A lysine on a helix of the target, the Staphylococcus oxidoreductase YlbE, stood beside a hydrophobic patch that reached across to an exposed strand. This was the site covered by the starting binder, a 118-residue nanobody. Every structure and outcome below was predicted by computation, and none came from an experiment.

Target sequence: MNYTILHPGALTNAAGSGKIEAAQYFDGKGEIPREDVATVLKEIVTSNHFNHQEFQIISGDQDIKDALTQFENETD

Starting nanobody: QVKLEESGGGLVQAGGSLRLSCAASGSISSIFLMGWFRQAPGKEREFVADILIEGGGTYYADSVKGRFTIYRDNYKNTVYLQMNSLKPEDTAVYYCNAIQLIIIRSYWGQGTQVTVSS

A model of the two together, with the target as the first chain:
Amino acid sequence: MNYTILHPGALTNAAGSGKIEAAQYFDGKGEIPREDVATVLKEIVTSNHFNHQEFQIISGDQDIKDALTQFENETD
Amino acid sequence: QVKLEESGGGLVQAGGSLRLSCAASGSISSIFLMGWFRQAPGKEREFVADILIEGGGTYYADSVKGRFTIYRDNYKNTVYLQMNSLKPEDTAVYYCNAIQLIIIRSYWGQGTQVTVSS
Repeated sequence: MNYTILHPGALTNAAGSGKIEAAQYFDGKGEIPREDVATVLKEIVTSNHFNHQEFQIISGDQDIKDALTQFENETD
Repeated sequence: QVKLEESGGGLVQAGGSLRLSCAASGSISSIFLMGWFRQAPGKEREFVADILIEGGGTYYADSVKGRFTIYRDNYKNTVYLQMNSLKPEDTAVYYCNAIQLIIIRSYWGQGTQVTVSS
């Protein structure tokens, strides 16, 4: 059973930027386009990474793959 | 639990068209994204197209852009893939995929064979 739990910030219908922040916890509020969440989901399900992880994503300054790779490296 | 049922595959000549259907049932309220992947013999499964359940945004692999159209039936929980201008390299088993959020779960259909003859 895959236990990945992903909490996106407030979902918007804005065009995806391809750039996010990922962390176990954000103290505050953030937004993220549905398109960027879809990209993150595809990365997670195709990579088979983040098993037994729970984390948050919001719009940010890092490319999605880089943000996810950095988050994974920092939580190991 | 989400169940996905594909239909619409078959044998078609190059240049022809097919429409694939994927009906979702079960615990479908949390589905965020539905789409299609395909796998040819001896190759890795590759992304084809997907659609956001909310907002309706679509995304396509470069190899199918302009020829394939993904869309949703507003009445049913069914996603369609209209495949036009089919080529022999489109021959594959096509799999419907659904992804749930917040607890990420990925569901797959059984696959439907598409064969494009030259």

Numbering runs sequentially along each chain, not by an antibody scheme. At the start, binder D50 formed a salt bridge with that lysine, target K42. CDR1 lay against the helix, and CDR3 made backbone hydrogen bonds to the strand at target T4 and L6. Each step was compared with the reference, the best design up to that point.

## Step 1: L52F

L52F was predicted to destabilize binding. In CDR2, the leucine had rested against target R34, and the phenylalanine also reached target E35 and A38. New contacts appeared elsewhere, but binder F32 lost target R34 and A38, and binder L33 lost target K42. The larger ring may have won its contacts by displacing CDR1 from the helix. Leucine was retained.

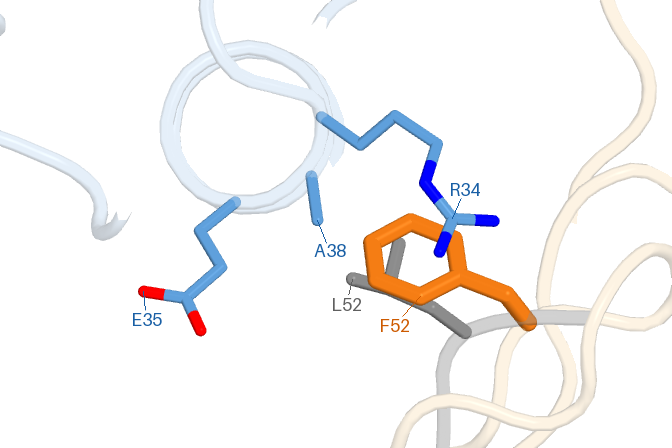
L52F beside target R34, E35 and A38, with the old side chain in gray, the new one in orange and target residues in blue. Each close-up shows one of several predicted models, with close polar atoms joined by dashes; only those that persist from model to model count as bonds in the text.

## Step 2: L101Y

With L101Y in place, the binder was expected to bind about as well as the reference. The CDR3 leucine had touched target L6 and P8, whereas tyrosine touched P8 and L41. Binder L33 lost target A38, and binder I102 lost target H7. The ring apparently offered a comparable hydrophobic surface with no net benefit, and it was not adopted.

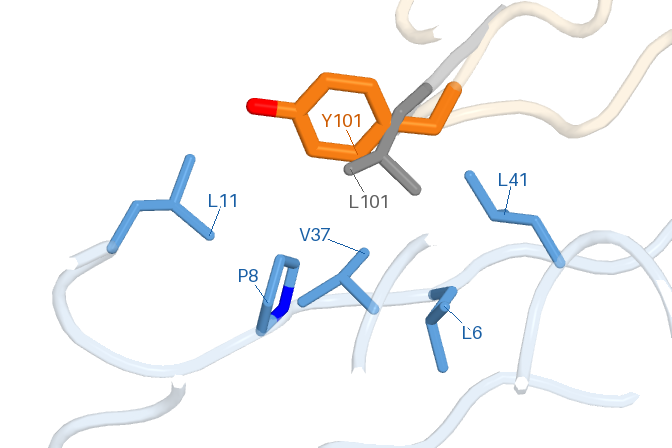
L101Y among target L6, P8, L11, V37 and L41.

## Step 3: D50G

D50G had lower predicted affinity than the reference. Glycine removed the salt bridge from CDR2 to target K42 and made no lasting contact of its own. Binder L33 also lost its packing against that lysine. Small gains elsewhere, including binder L101 against target L41, did not appear to compensate, and aspartate stayed.

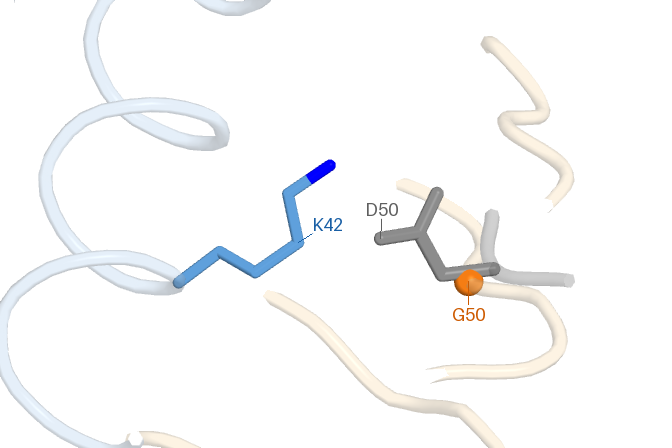
D50G next to target K42.

## Step 4: D50Y

For D50Y, the computed change in binding was a decrease. Tyrosine lay against target K42 but could not pair with its charge, and binder L33 again lost that lysine. Filling the space seemed a poor replacement for a carboxylate, so the reference was unchanged.

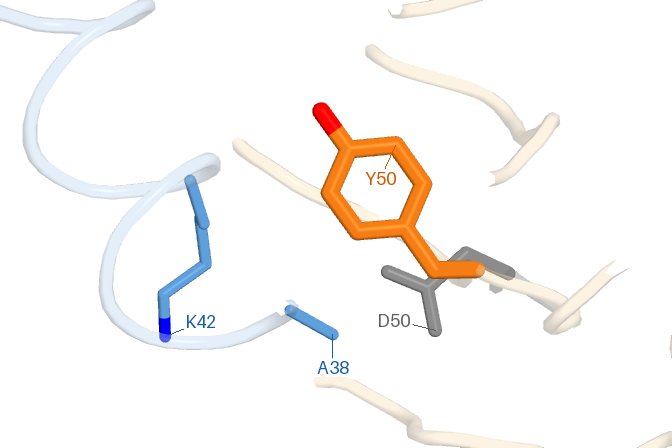
D50Y with target A38 and K42.

## Step 5: I104M

Relative to the reference, I104M lowered modelled affinity. This CDR3 residue kept its backbone hydrogen bond to target T4 and its packing with T4, L41 and I44, but lost target L6. Binder L33 also lost target K42. A long, flexible methionine may have supported the paired strand less well than a β-branched residue. It was discarded.

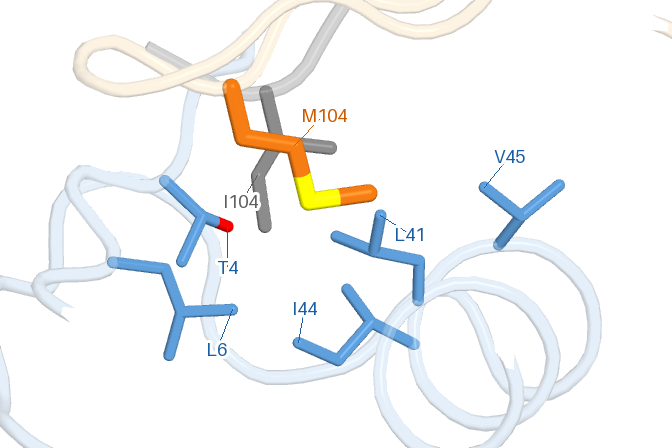
I104M among target T4, L6, L41, I44 and V45.

## Step 6: I104V

The model suggested that I104V left affinity higher than before. Valine preserved the backbone hydrogen bond to target T4 and the packing with T4 and L41, while giving up target L6 and I44. Binder L101 gained target L41. A smaller side chain that was still β-branched may have let CDR3 settle more comfortably while staying extended. I104V entered the reference.

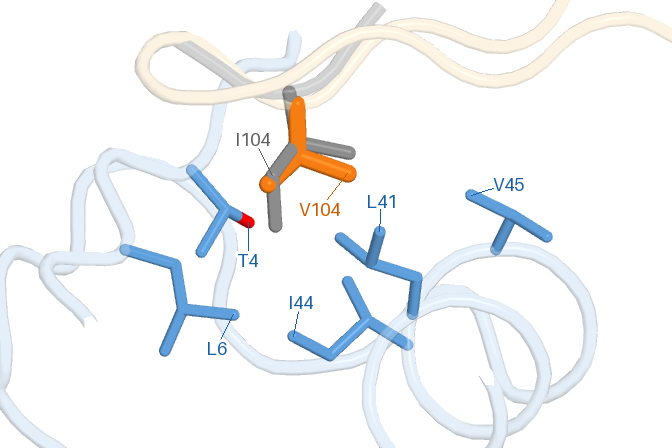
I104V among target T4, L6, L41, I44 and V45.

## Step 7: L101Q

L101Q was predicted to be strongly destabilizing for binding. Leucine had packed against target L6, P8 and L41, but glutamine only grazed P8, L11, V37 and L41. Binder V104 gained target I44, while binder I102 lost target H7. The amide probably paid to shed water in a nonpolar patch and received little packing in return. Leucine stayed.

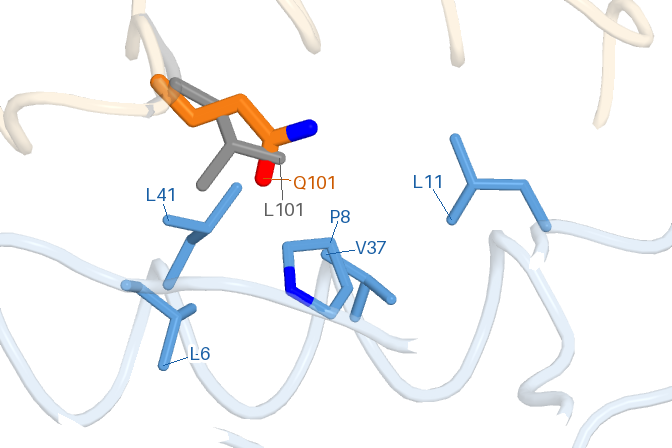
L101Q with target L6, P8, L11, V37 and L41.

## Step 8: L101V

Carrying L101V, the binder was expected to bind less well. Valine held on to target L6 and L41 but no longer reached P8, which both leucine and tyrosine had contacted. A new salt bridge between binder E54 and target R34 did not make up the difference. The position seemed to need reach as well as hydrophobicity, and valine was dropped.

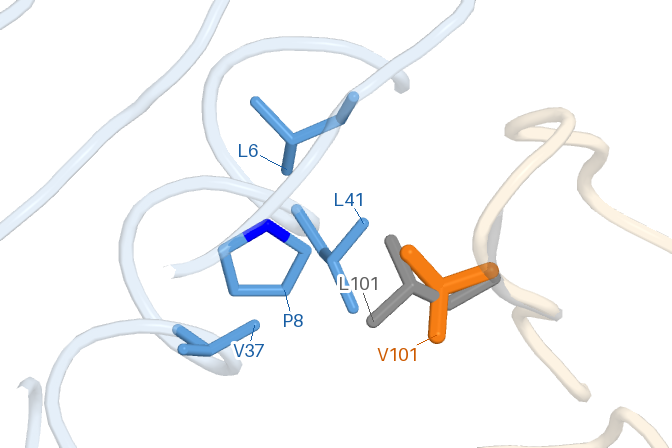
L101V with target L6, P8, V37 and L41.

## Step 9: I99N

I99N had far lower predicted affinity than the reference. The CDR3 isoleucine had covered target L41, K42 and V45 on the helix, whereas asparagine merely brushed L41 and V45. Despite gains elsewhere, binder F32 lost target L11 and binder L101 lost target P8. A polar group here probably loosened the surrounding hydrophobic cluster. Isoleucine was kept.

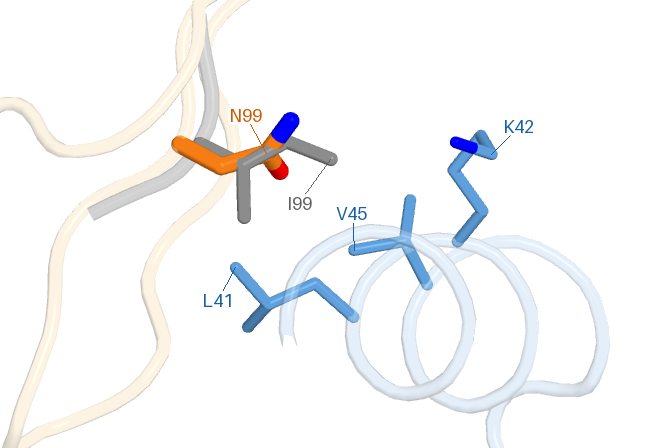
I99N facing target L41, K42 and V45.

## Step 10: S106E

For S106E, computed binding increased. Both serine and glutamate, late in CDR3, rested against target V45, and no new salt bridge appeared. Binder I99 lost target K42, and binder L101 lost target L41. These contacts did not explain the gain, although longer-range electrostatics could have contributed. S106E was carried forward with I104V.

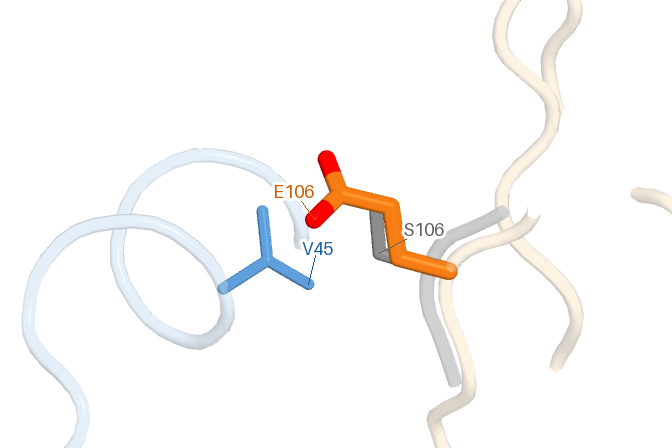
S106E beside target V45.

## Step 11: I102P

I102P kept modelled affinity near that of the reference. Proline gave up this CDR3 position's packing against target L6 and H7, yet the backbone hydrogen bond with L6 survived. Proline has no amide hydrogen, but its carbonyl can still accept a bond. The backbone therefore seemed to matter more here than the side chain. The substitution was not adopted.

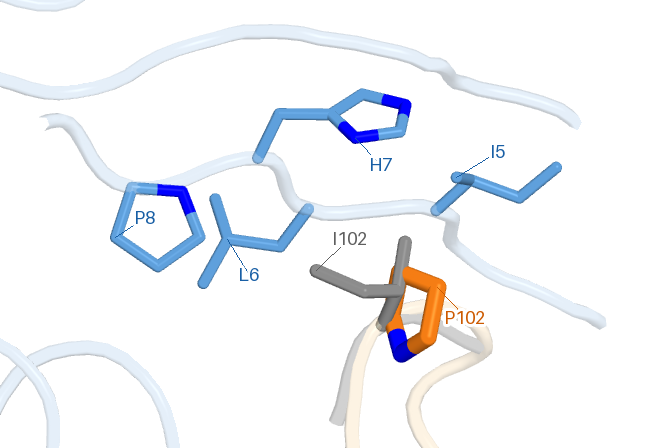
I102P along target I5, L6, H7 and P8.

## Step 12: G57R

The model suggested that G57R left affinity about where it was. The CDR2 glycine had made no stable contact, while arginine packed against target E35 and formed a salt bridge with it. The cost of desolvating and ordering a long side chain may have cancelled the attraction. Glycine remained.

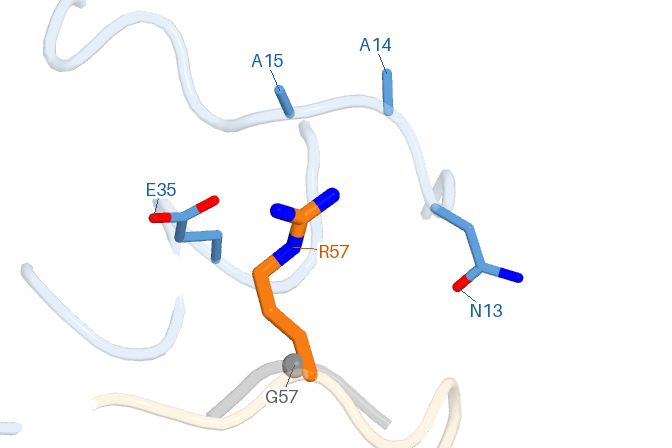
G57R near target N13, A14, A15 and E35.

## Step 13: D50H

D50H was predicted to destabilize binding. Histidine packed against target K42 and hydrogen-bonded to it, but the salt bridge was gone, as was the contact between binder L33 and that lysine. Together with glycine and tyrosine, this mostly neutral residue pointed to negative charge as the likely requirement. Aspartate was retained.

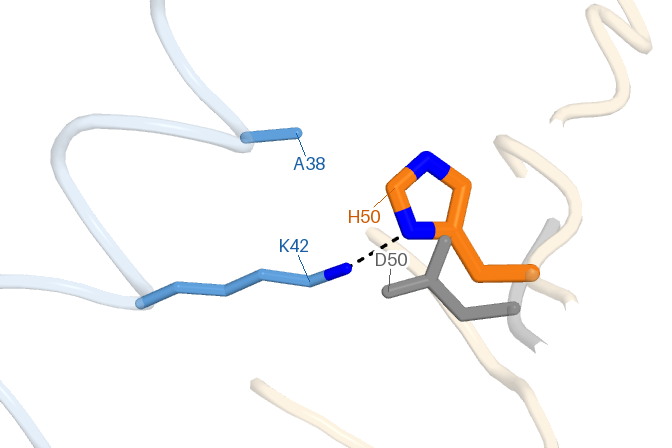
D50H with target A38 and K42.

## Step 14: Q100T

With Q100T in place, the binder was expected to bind better. Both residues made only glancing contact with target L41, so the contacts offered no explanation. Threonine is β-branched and may have favored the extended shape of CDR3. Q100T joined I104V and S106E in the reference.

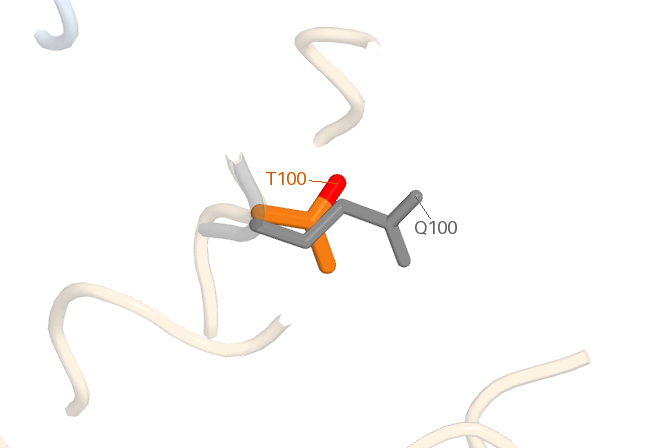
Q100T, with no target residue close enough to be drawn.

## Step 15: F32D

F32D had much lower predicted affinity than the reference. The CDR1 phenylalanine had spanned target L11, R34, V37, A38 and L41, and aspartate held none of them steadily, not even the oppositely charged R34. Binder L52 picked up target E35 and A38, but a short, charged side chain presumably left the largely nonpolar surface poorly covered. Phenylalanine stayed.

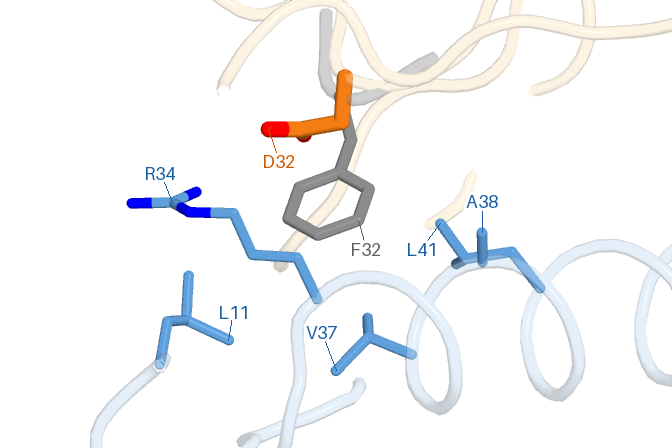
F32D among target L11, R34, V37, A38 and L41.

## Step 16: G57R

For G57R, now on the reference containing Q100T, computed binding was essentially unchanged. Where glycine had no lasting contact, arginine again packed and paired its charge with target E35, and binder Y59 also touched E35. As before, additional contacts at this spot seemed to bring no net benefit, and arginine was not kept.

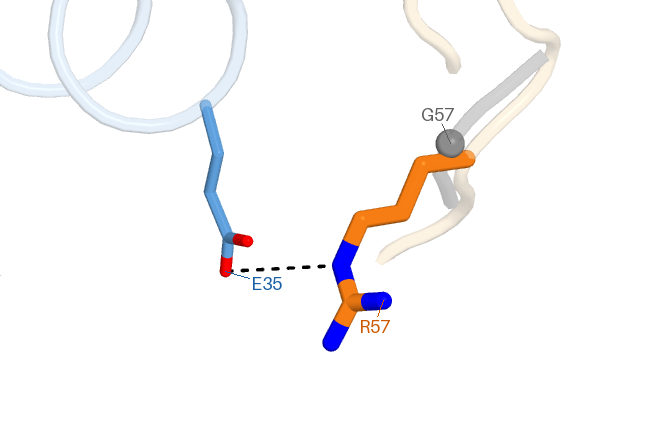
G57R beside target E35.

## The resulting design

The best design was Q100T+I104V+S106E, which was predicted to bind far better than the starting nanobody. Its interface was modelled with confidence and included a contact between binder R105 and target M1.

Final sequence: QVKLEESGGGLVQAGGSLRLSCAASGSISSIFLMGWFRQAPGKEREFVADILIEGGGTYYADSVKGRFTIYRDNYKNTVYLQMNSLKPEDTAVYYCNAITLIIVREYWGQGTQVTVSS

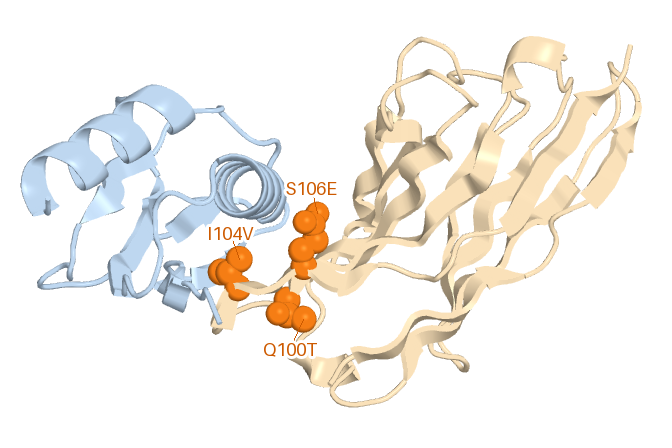
The whole final complex, with the target in pale blue, the binder in pale orange and the side chains of Q100T+I104V+S106E as orange spheres.

## What the target wanted

The predictions favored hydrophobic cover over the target's helix and neighboring strand. On the binder, that meant an aromatic F32 across target L11, V37, A38 and L41, an aliphatic I99 against target L41 and V45, and a largely nonpolar residue at 101 long enough to reach target P8. Beside this cluster, they favored the carboxylate of binder D50 paired with target K42.

Along CDR3, the preferred design kept backbone hydrogen bonds from binder positions 102 and 104 to target L6 and T4, with a compact valine at 104. Threonine at 100 and glutamate at 106 were also favored, for reasons the contacts left open.

The largest predicted losses came from polar or charged residues at binder positions 32, 99 and 101. The predictions also argued against removing the charge at 50, or placing phenylalanine at 52 or methionine at 104. Extra contacts alone were a poor guide, since a salt bridge from binder position 57 to target E35 brought no predicted gain.